Scientist: An asparagine on a strand of the bacterial thiosulfate oxidation carrier protein SoxY meets three residues of our minibinder at once.

The SoxY target is: MAGRGGDRDVTRRSMLGAFGAAGVAAVAGGALGLGGVRAAAAQTLGQNEPLDAALKRVFGGRPMKDGSGMVKLDVPLIAENGSVVPVSVEVSTPMTPQSYVKHIYIVADKNRIPIVTRVALTPDSGQAYMGANIRLGETTDVRAVVEQSDGTLLAVKREVKVTVGGCGG

The starting binder is: MLELLAVEFDGDNVTMAGEVGNVEFEIEFPEESLDDIVEIRVGVETEEGEVLVPFTQDELREIVEAA

A model of the two together, with the target as the first chain:
């Protein structure tokens, strides 16, 4: 397991704009190809807003298909401690250059900022998995939104009943 | 070997690009959500097997503060 202890900080390289994946990663190497068009940074991910507004802003009204046959969202039914709620998302699909999971979003419907985080993957990831331990202040649906490489959105949600809300710790 | 390749800010959003075993990934989160994120984990399949790459809240804060 790679030990990540350092603060090896690399300067942002954004020369990938509409240019493509190659980017002369003169500083740190080629991660810029995945989302280095600054489009990832320009696509405001999350902000303090109602759930419906967040979904409309980020996903633009694209239909969300039921992901229950492909997306496994693992969350507790009851979170006795809302300050640390484990979430994991696994997508059962091949990861190939022609068809792969591009993004996995975690959404906490009633959080102040509903779009909690997103990972961007590539075909080389080999698996479509992410997890997070998140804070929930109250009983809420937690959802996974999976964006496939062709733009298809799959969504799954489950209610997490919170008995003690996470209030910082 | 986990390598942090880039950190990018756009208003409230932070994008972190990383690499393990030549497999690249990005994590994006709103800076204000750090209070609500205890840990993020990304699954990556390398030649040596499946790797789960964790980022704790403290690590994320350090990355944001250093950039």
């Amino acid at each position: 397991m790679a030990g990540r202890g350092g603060d090896r900080d690399v300067t942002r390289r954004s020369m990938l704009g509409a240019f493509g994946a190659a980017g002369v990663a003169a500083v740190a190497g080629g991660a810029l190809g995945l989302g280095g068009v600054r489009a990832a940074a320009a696509q405001t991910l999350g902000q303090n807003e109602p759930l419906d507004a967040a979904l409309k802003r980020v996903f633009g009204g694209r239909p969300m298909k039921d992901g229950s046959g492909m997306v496994k969202l693992d969350v507790p039914l009851i979170a006795e401690n809302g300050s640390v709620v484990p979430v994991s998302v696994e997508v059962s699909t091949p990861m190939t250059p022609q068809s792969y999971v591009k993004h996995i979003y975690i959404v906490a419907d009633k959080n102040r900022i509903p779009i909690v985080t997103r990972v961007a993957l590539t075909p080389d990831s080999g698996q479509a998995y992410m997890g997070a331990n998140i804070r929930l202040g109250e009983t809420t649906d937690v959802r996974a939104v999976v964006e496939q490489s062709d733009g298809t959105l799959l969504a799954v949600k489950r209610e997490v009943k919170v008995t003690v809300g996470g209030c910082g710790g | 070997m986990l390598e942090l390749l880039a950190v990018e800010f756009d208003g409230d959003n932070v994008t972190m690009a990383g690499e393990v075993g030549n497999v690249e990934f990005e994590i994006e989160f709103p800076e204000e959500s750090l209070d609500d994120i205890v840990e993020i984990r990304v699954g990556v399949e390398t030649e040596e097997g499946e790797v789960l790459v964790p980022f704790t809240q403290d690590e994320l804060r350090e990355i944001v503060e250093a950039a």

Colleague: That is target Asn133. Every structure and binding effect we discuss is computed, not measured.

Scientist: What does Val38Met+Glu45Asp do? Binder Val38 pairs its backbone with target Asn133, and Glu45 with target Ser125.

Colleague: It comes out ahead in the prediction and becomes the parent sequence. Both pairings survive, Met38 reaches target Val84, and Asp45 hydrogen-bonds to target Gln127. Either addition could help.

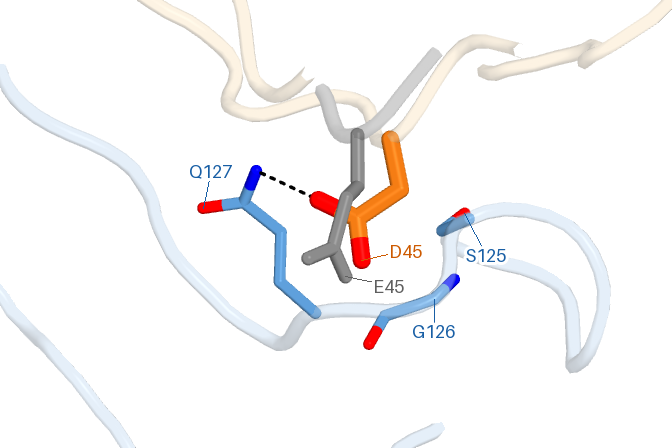
Glu45Asp beside target Ser125, Gly126 and Gln127, with the old side chain gray, the new orange and target residues blue. Dashes in these pictures mark polar contacts in a single prediction; the description keeps to bonds found in a majority of the models.

Scientist: And Asp35Glu, where the aspartate grazes target Arg135?

Colleague: Predicted binding is about the same, so the parent stays. The longer side chain forms a salt bridge with target Arg112, without evident benefit.

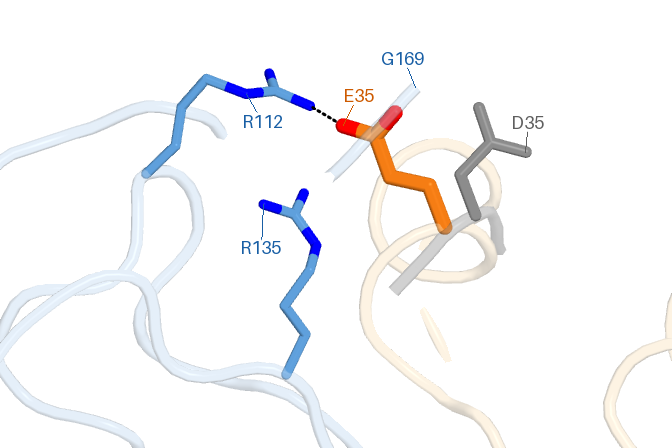
Asp35Glu with target Arg112, Arg135 and Gly169.

Scientist: What about Leu4Lys+Ile27Gln? Leu4 brushes the target around Arg12, and Ile27 its Thr117 to Val119 stretch.

Colleague: This candidate is predicted to weaken binding. Gln27 hydrogen-bonds to target Thr117 and Arg118, but binder Ile40 loses Thr117. Polar bonds may be a poor trade for packing, though Lys4 could also contribute.

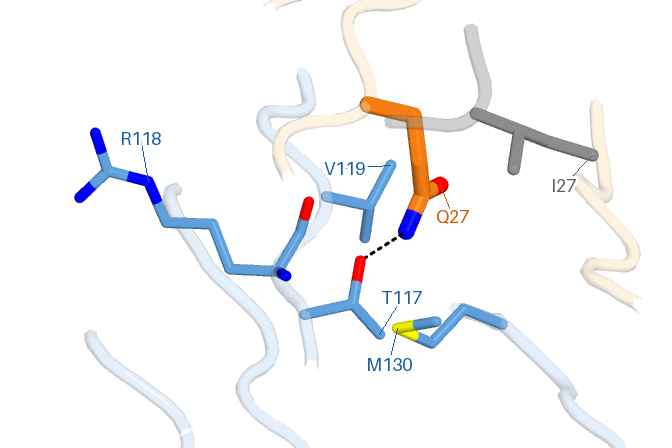
Ile27Gln with target Thr117, Arg118, Val119 and Met130.

Scientist: Leu5Asp+Asn13Phe? Leu5 skims the target near Ser14, while Asn13 rests against target Thr44 and Leu45, hydrogen-bonding to the latter's backbone.

Colleague: It falls behind in the prediction. Asp5 has no stable partner, and Phe13 only grazes Leu45. Phenylalanine's side chain cannot make that hydrogen bond, which may be part of the cost.

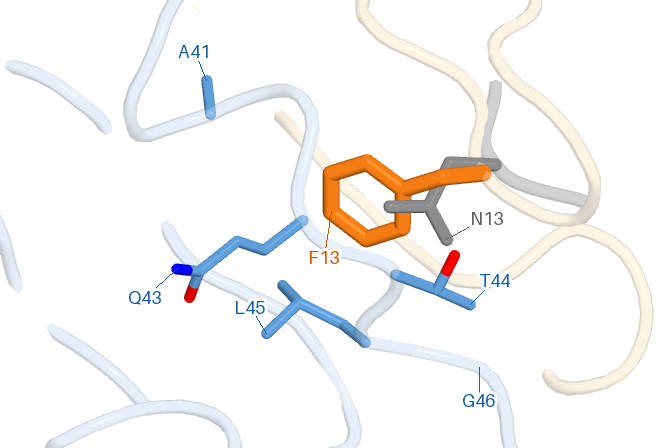
Asn13Phe with target Thr44, Leu45 and Gly46.

Scientist: How does Pro30Tyr+Met38Val fare? Pro30 lies against target Gly46, and Met38 against target Val84 and Asn133.

Colleague: The prediction is about level. Tyr30 reaches target Leu45 and Arg57, while Val38 gives up Val84. Gains and losses may cancel.

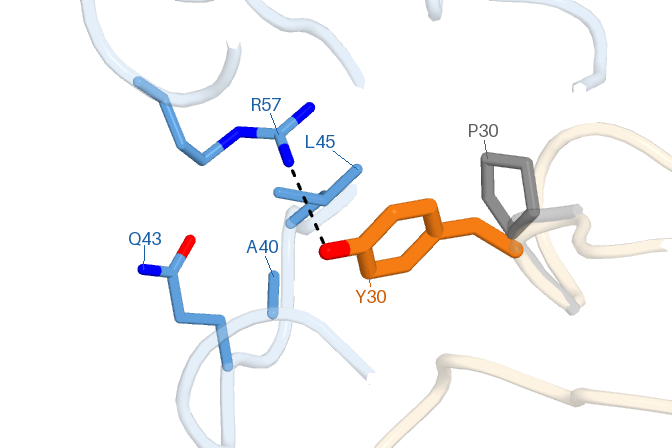
Pro30Tyr near target Leu45 and Arg57, with the old binder overlaid on the new pose.

Scientist: And Ala17His+Val44Leu? Ala17 has no consistent target contact, and Val44's backbone hydrogen-bonds to target Gln127.

Colleague: The pair is predicted to strengthen binding, and both join the parent sequence. Leu44 settles against target Ser125, while His17 finds no lasting partner. The larger leucine may fit better, but its effect isn't isolated.

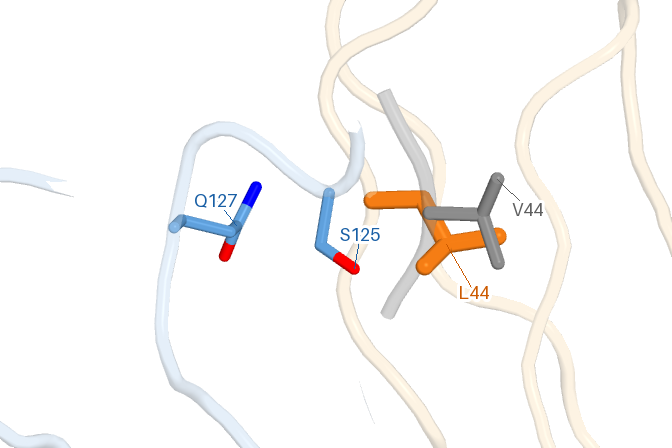
Val44Leu with target Ser125 and Gln127.

Scientist: What of Glu39Arg+Leu52Arg? Glu39 has backbone pairing and a further hydrogen bond with target Asn133, and Leu52 leans on target Tyr129.

Colleague: That comes out behind in the prediction. Both arginines keep those neighbors, but the extra Asn133 bond disappears, and binder Arg41 loses target Val87 and Ala132. Added positive charge nearby might displace Arg41.

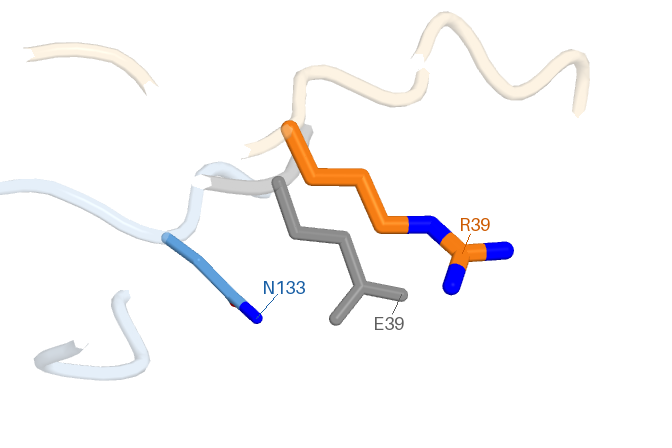
Glu39Arg with target Asn133.

Scientist: Does Asp35Glu matter in this parent, where Asp35's backbone hydrogen-bonds to target Arg135?

Colleague: Predicted binding hardly moves. Glu35 exchanges that bond for a salt bridge to target Arg112, apparently an even trade.

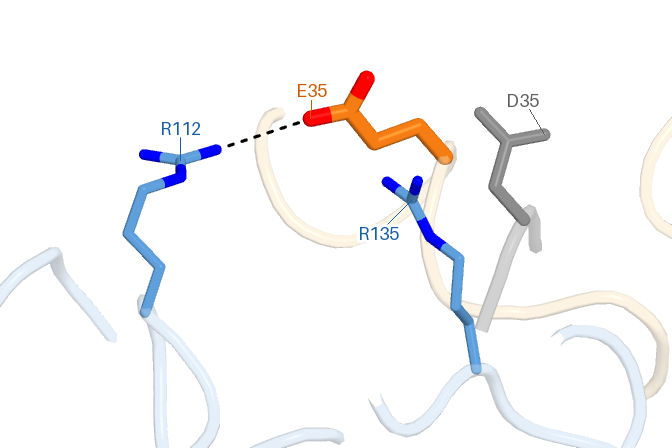
Asp35Glu with target Arg112 and Arg135.

Scientist: And Pro30Asp alone, at the contact with target Gly46?

Colleague: The prediction puts it ahead, so it is carried forward. Asp30 still touches Gly46 in a shifted pose, and the contacts don't explain the gain. Aspartate might suit this binder strand better than proline, though the tyrosine candidate leaves unclear whether removing proline is enough.

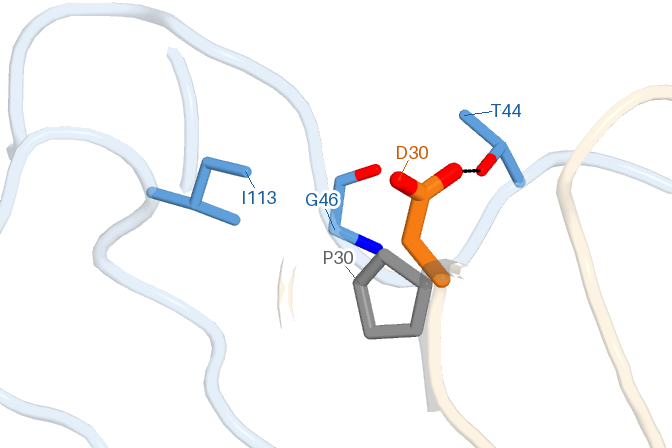
Pro30Asp near target Thr44, Gly46 and Ile113, with the old binder overlaid on the new pose.

Scientist: Glu24Arg+Glu62Gln? Glu24 lightly touches target Thr122 and Ser125, and Glu62 sits against target Val24.

Colleague: No real change is predicted. Arg24 remains peripheral and Gln62 lets go of Val24, suggesting neither acidic group is essential.

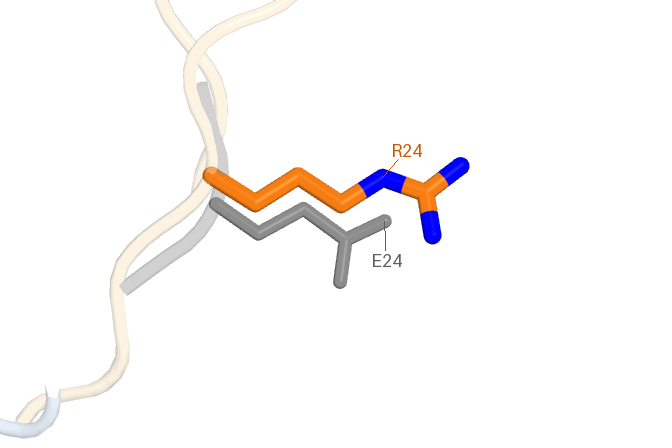
Glu24Arg, with no target residue near enough to draw.

Scientist: What about Leu4Met+Val64Gln? Leu4 grazes target Ala18 and Val27, while Val64, in the binder's second helix, has no regular target partner.

Colleague: It roughly ties with the parent in the prediction. Met4 merely brushes target Arg13 and Gln64 stays unengaged, so probably little is at stake.

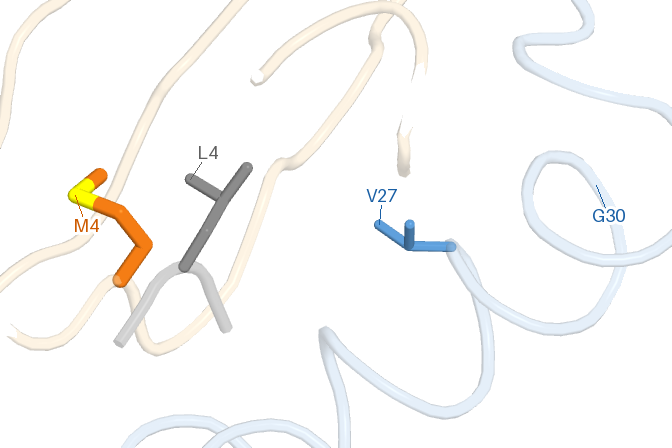
Leu4Met with target Val27 and Gly30.

Scientist: And Leu4Pro+Phe25Gly, changing that same leucine and a phenylalanine that just reaches target Ala120?

Colleague: This is predicted to weaken binding sharply. Pro4 has no stable contact, Gly25 still skims Ala120, and binder Val23 loses target Ser125. Proline removes a backbone hydrogen-bond donor and glycine a whole side chain, so the binder's own sheet may suffer.

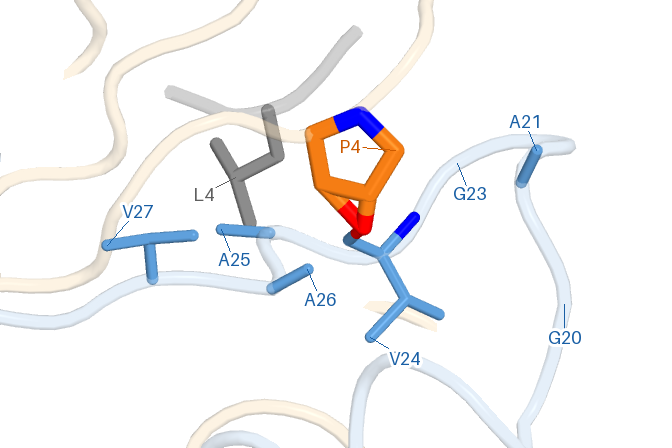
Leu4Pro with target Gly20, Val24 and Val27.

Scientist: How about Ile40Lys+Arg41Leu? Ile40 presses on target Thr117. Arg41 pairs backbones with target Gly131, lies along Ala132, and hydrogen-bonds to Val87 and Asn133.

Colleague: It comes out far behind in the prediction, with no reliable placement from which to read contacts. Plausibly, lysine puts charge where nonpolar packing is needed, while leucine cannot replace arginine's side-chain hydrogen bonds.

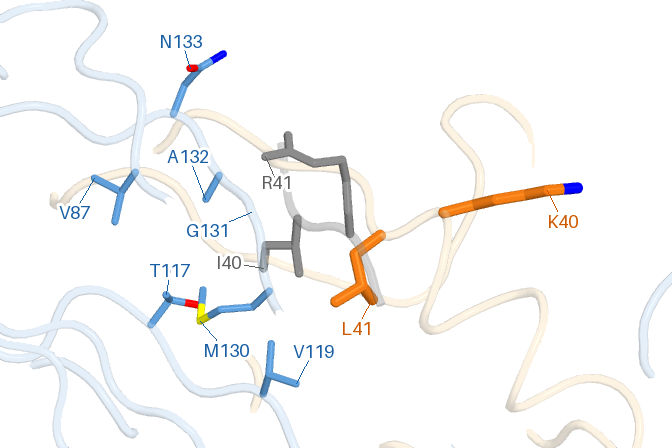
Ile40Lys+Arg41Leu with target Val87, Thr117, Gly131 and Asn133.

Scientist: What does Asp35Glu do with Asp30 present? Asp35's backbone still bonds to target Arg135.

Colleague: Predicted binding is again essentially unchanged. Glu35 now bridges to both target Arg112 and Arg135. Competition from water may leave such salt bridges worth little.

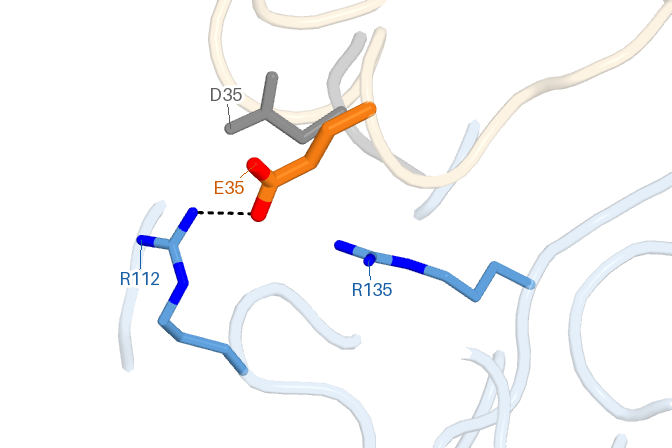
Asp35Glu beside target Arg112 and Arg135.

Scientist: And Asn13Leu+Ile40Gln? Asn13 contacts target Thr44 and the Leu45 backbone, and Ile40 target Thr117.

Colleague: Much weaker binding is predicted. Leu13 loses the hydrogen bond and keeps only glancing contacts, while Gln40 still touches Thr117 and even hydrogen-bonds to it. Position 13 may need a polar group and position 40 a nonpolar one, but their effects can't be separated.

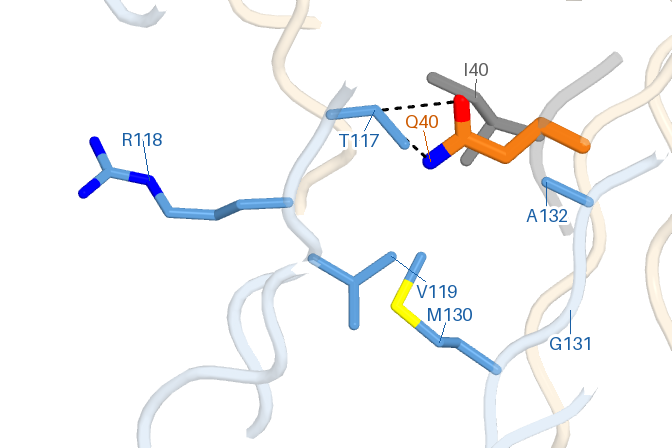
Ile40Gln with target Thr117, Val119, Met130 and Ala132.

Scientist: Ser33Ala+Ile63Met? Ser33 brushes target Ile113, Ile115 and Val116, and Ile63 has no persistent target contact.

Colleague: The prediction stays level. Ala33 rests against Ile113, perhaps too small a contact to matter, and Met63 gains none.

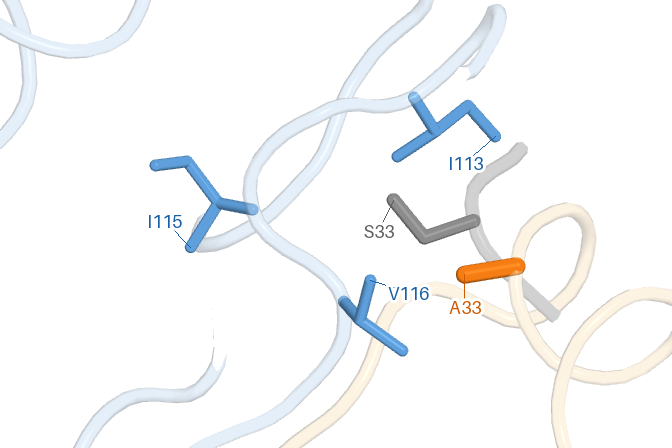
Ser33Ala with target Ile113, Ile115 and Val116.

Scientist: Which sequence leads overall?

Colleague: The one carrying Ala17His+Pro30Asp+Val38Met+Val44Leu+Glu45Asp. It comes out far ahead of the start in the prediction, with a confidently modelled interface.

Its sequence is: MLELLAVEFDGDNVTMHGEVGNVEFEIEFDEESLDDIMEIRVGLDTEEGEVLVPFTQDELREIVEAA

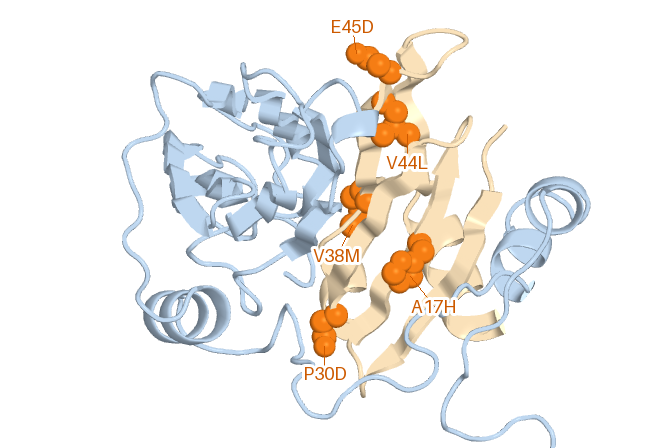
The whole complex, with the target pale blue, the binder pale orange and side chains differing from the start as orange spheres.

Scientist: So what does SoxY want from a binder?

Colleague: The predictions favor backbone pairing along two binder strands. Glu26 and Glu28 meet target Ala120 and Arg118, while positions 38 to 45 run from target Asn133 to Ser125. Along that second stretch they favor nonpolar Met38, Ile40 and Leu44, interspersed with hydrogen-bonding Glu39, Arg41 and Asp45. Elsewhere, they favor binder Asn13 at the target's Leu45 backbone and Asp30 beside its Gly46. Only Asp30's benefit is isolated; the other side-chain preferences rest on paired mutations.

They argue against polar or charged replacements at 40, bulky nonpolar ones at 13, arginines at 39 and 52 together, and proline at 4 combined with glycine at 25. Extra salt bridges from position 35 bring no predicted advantage.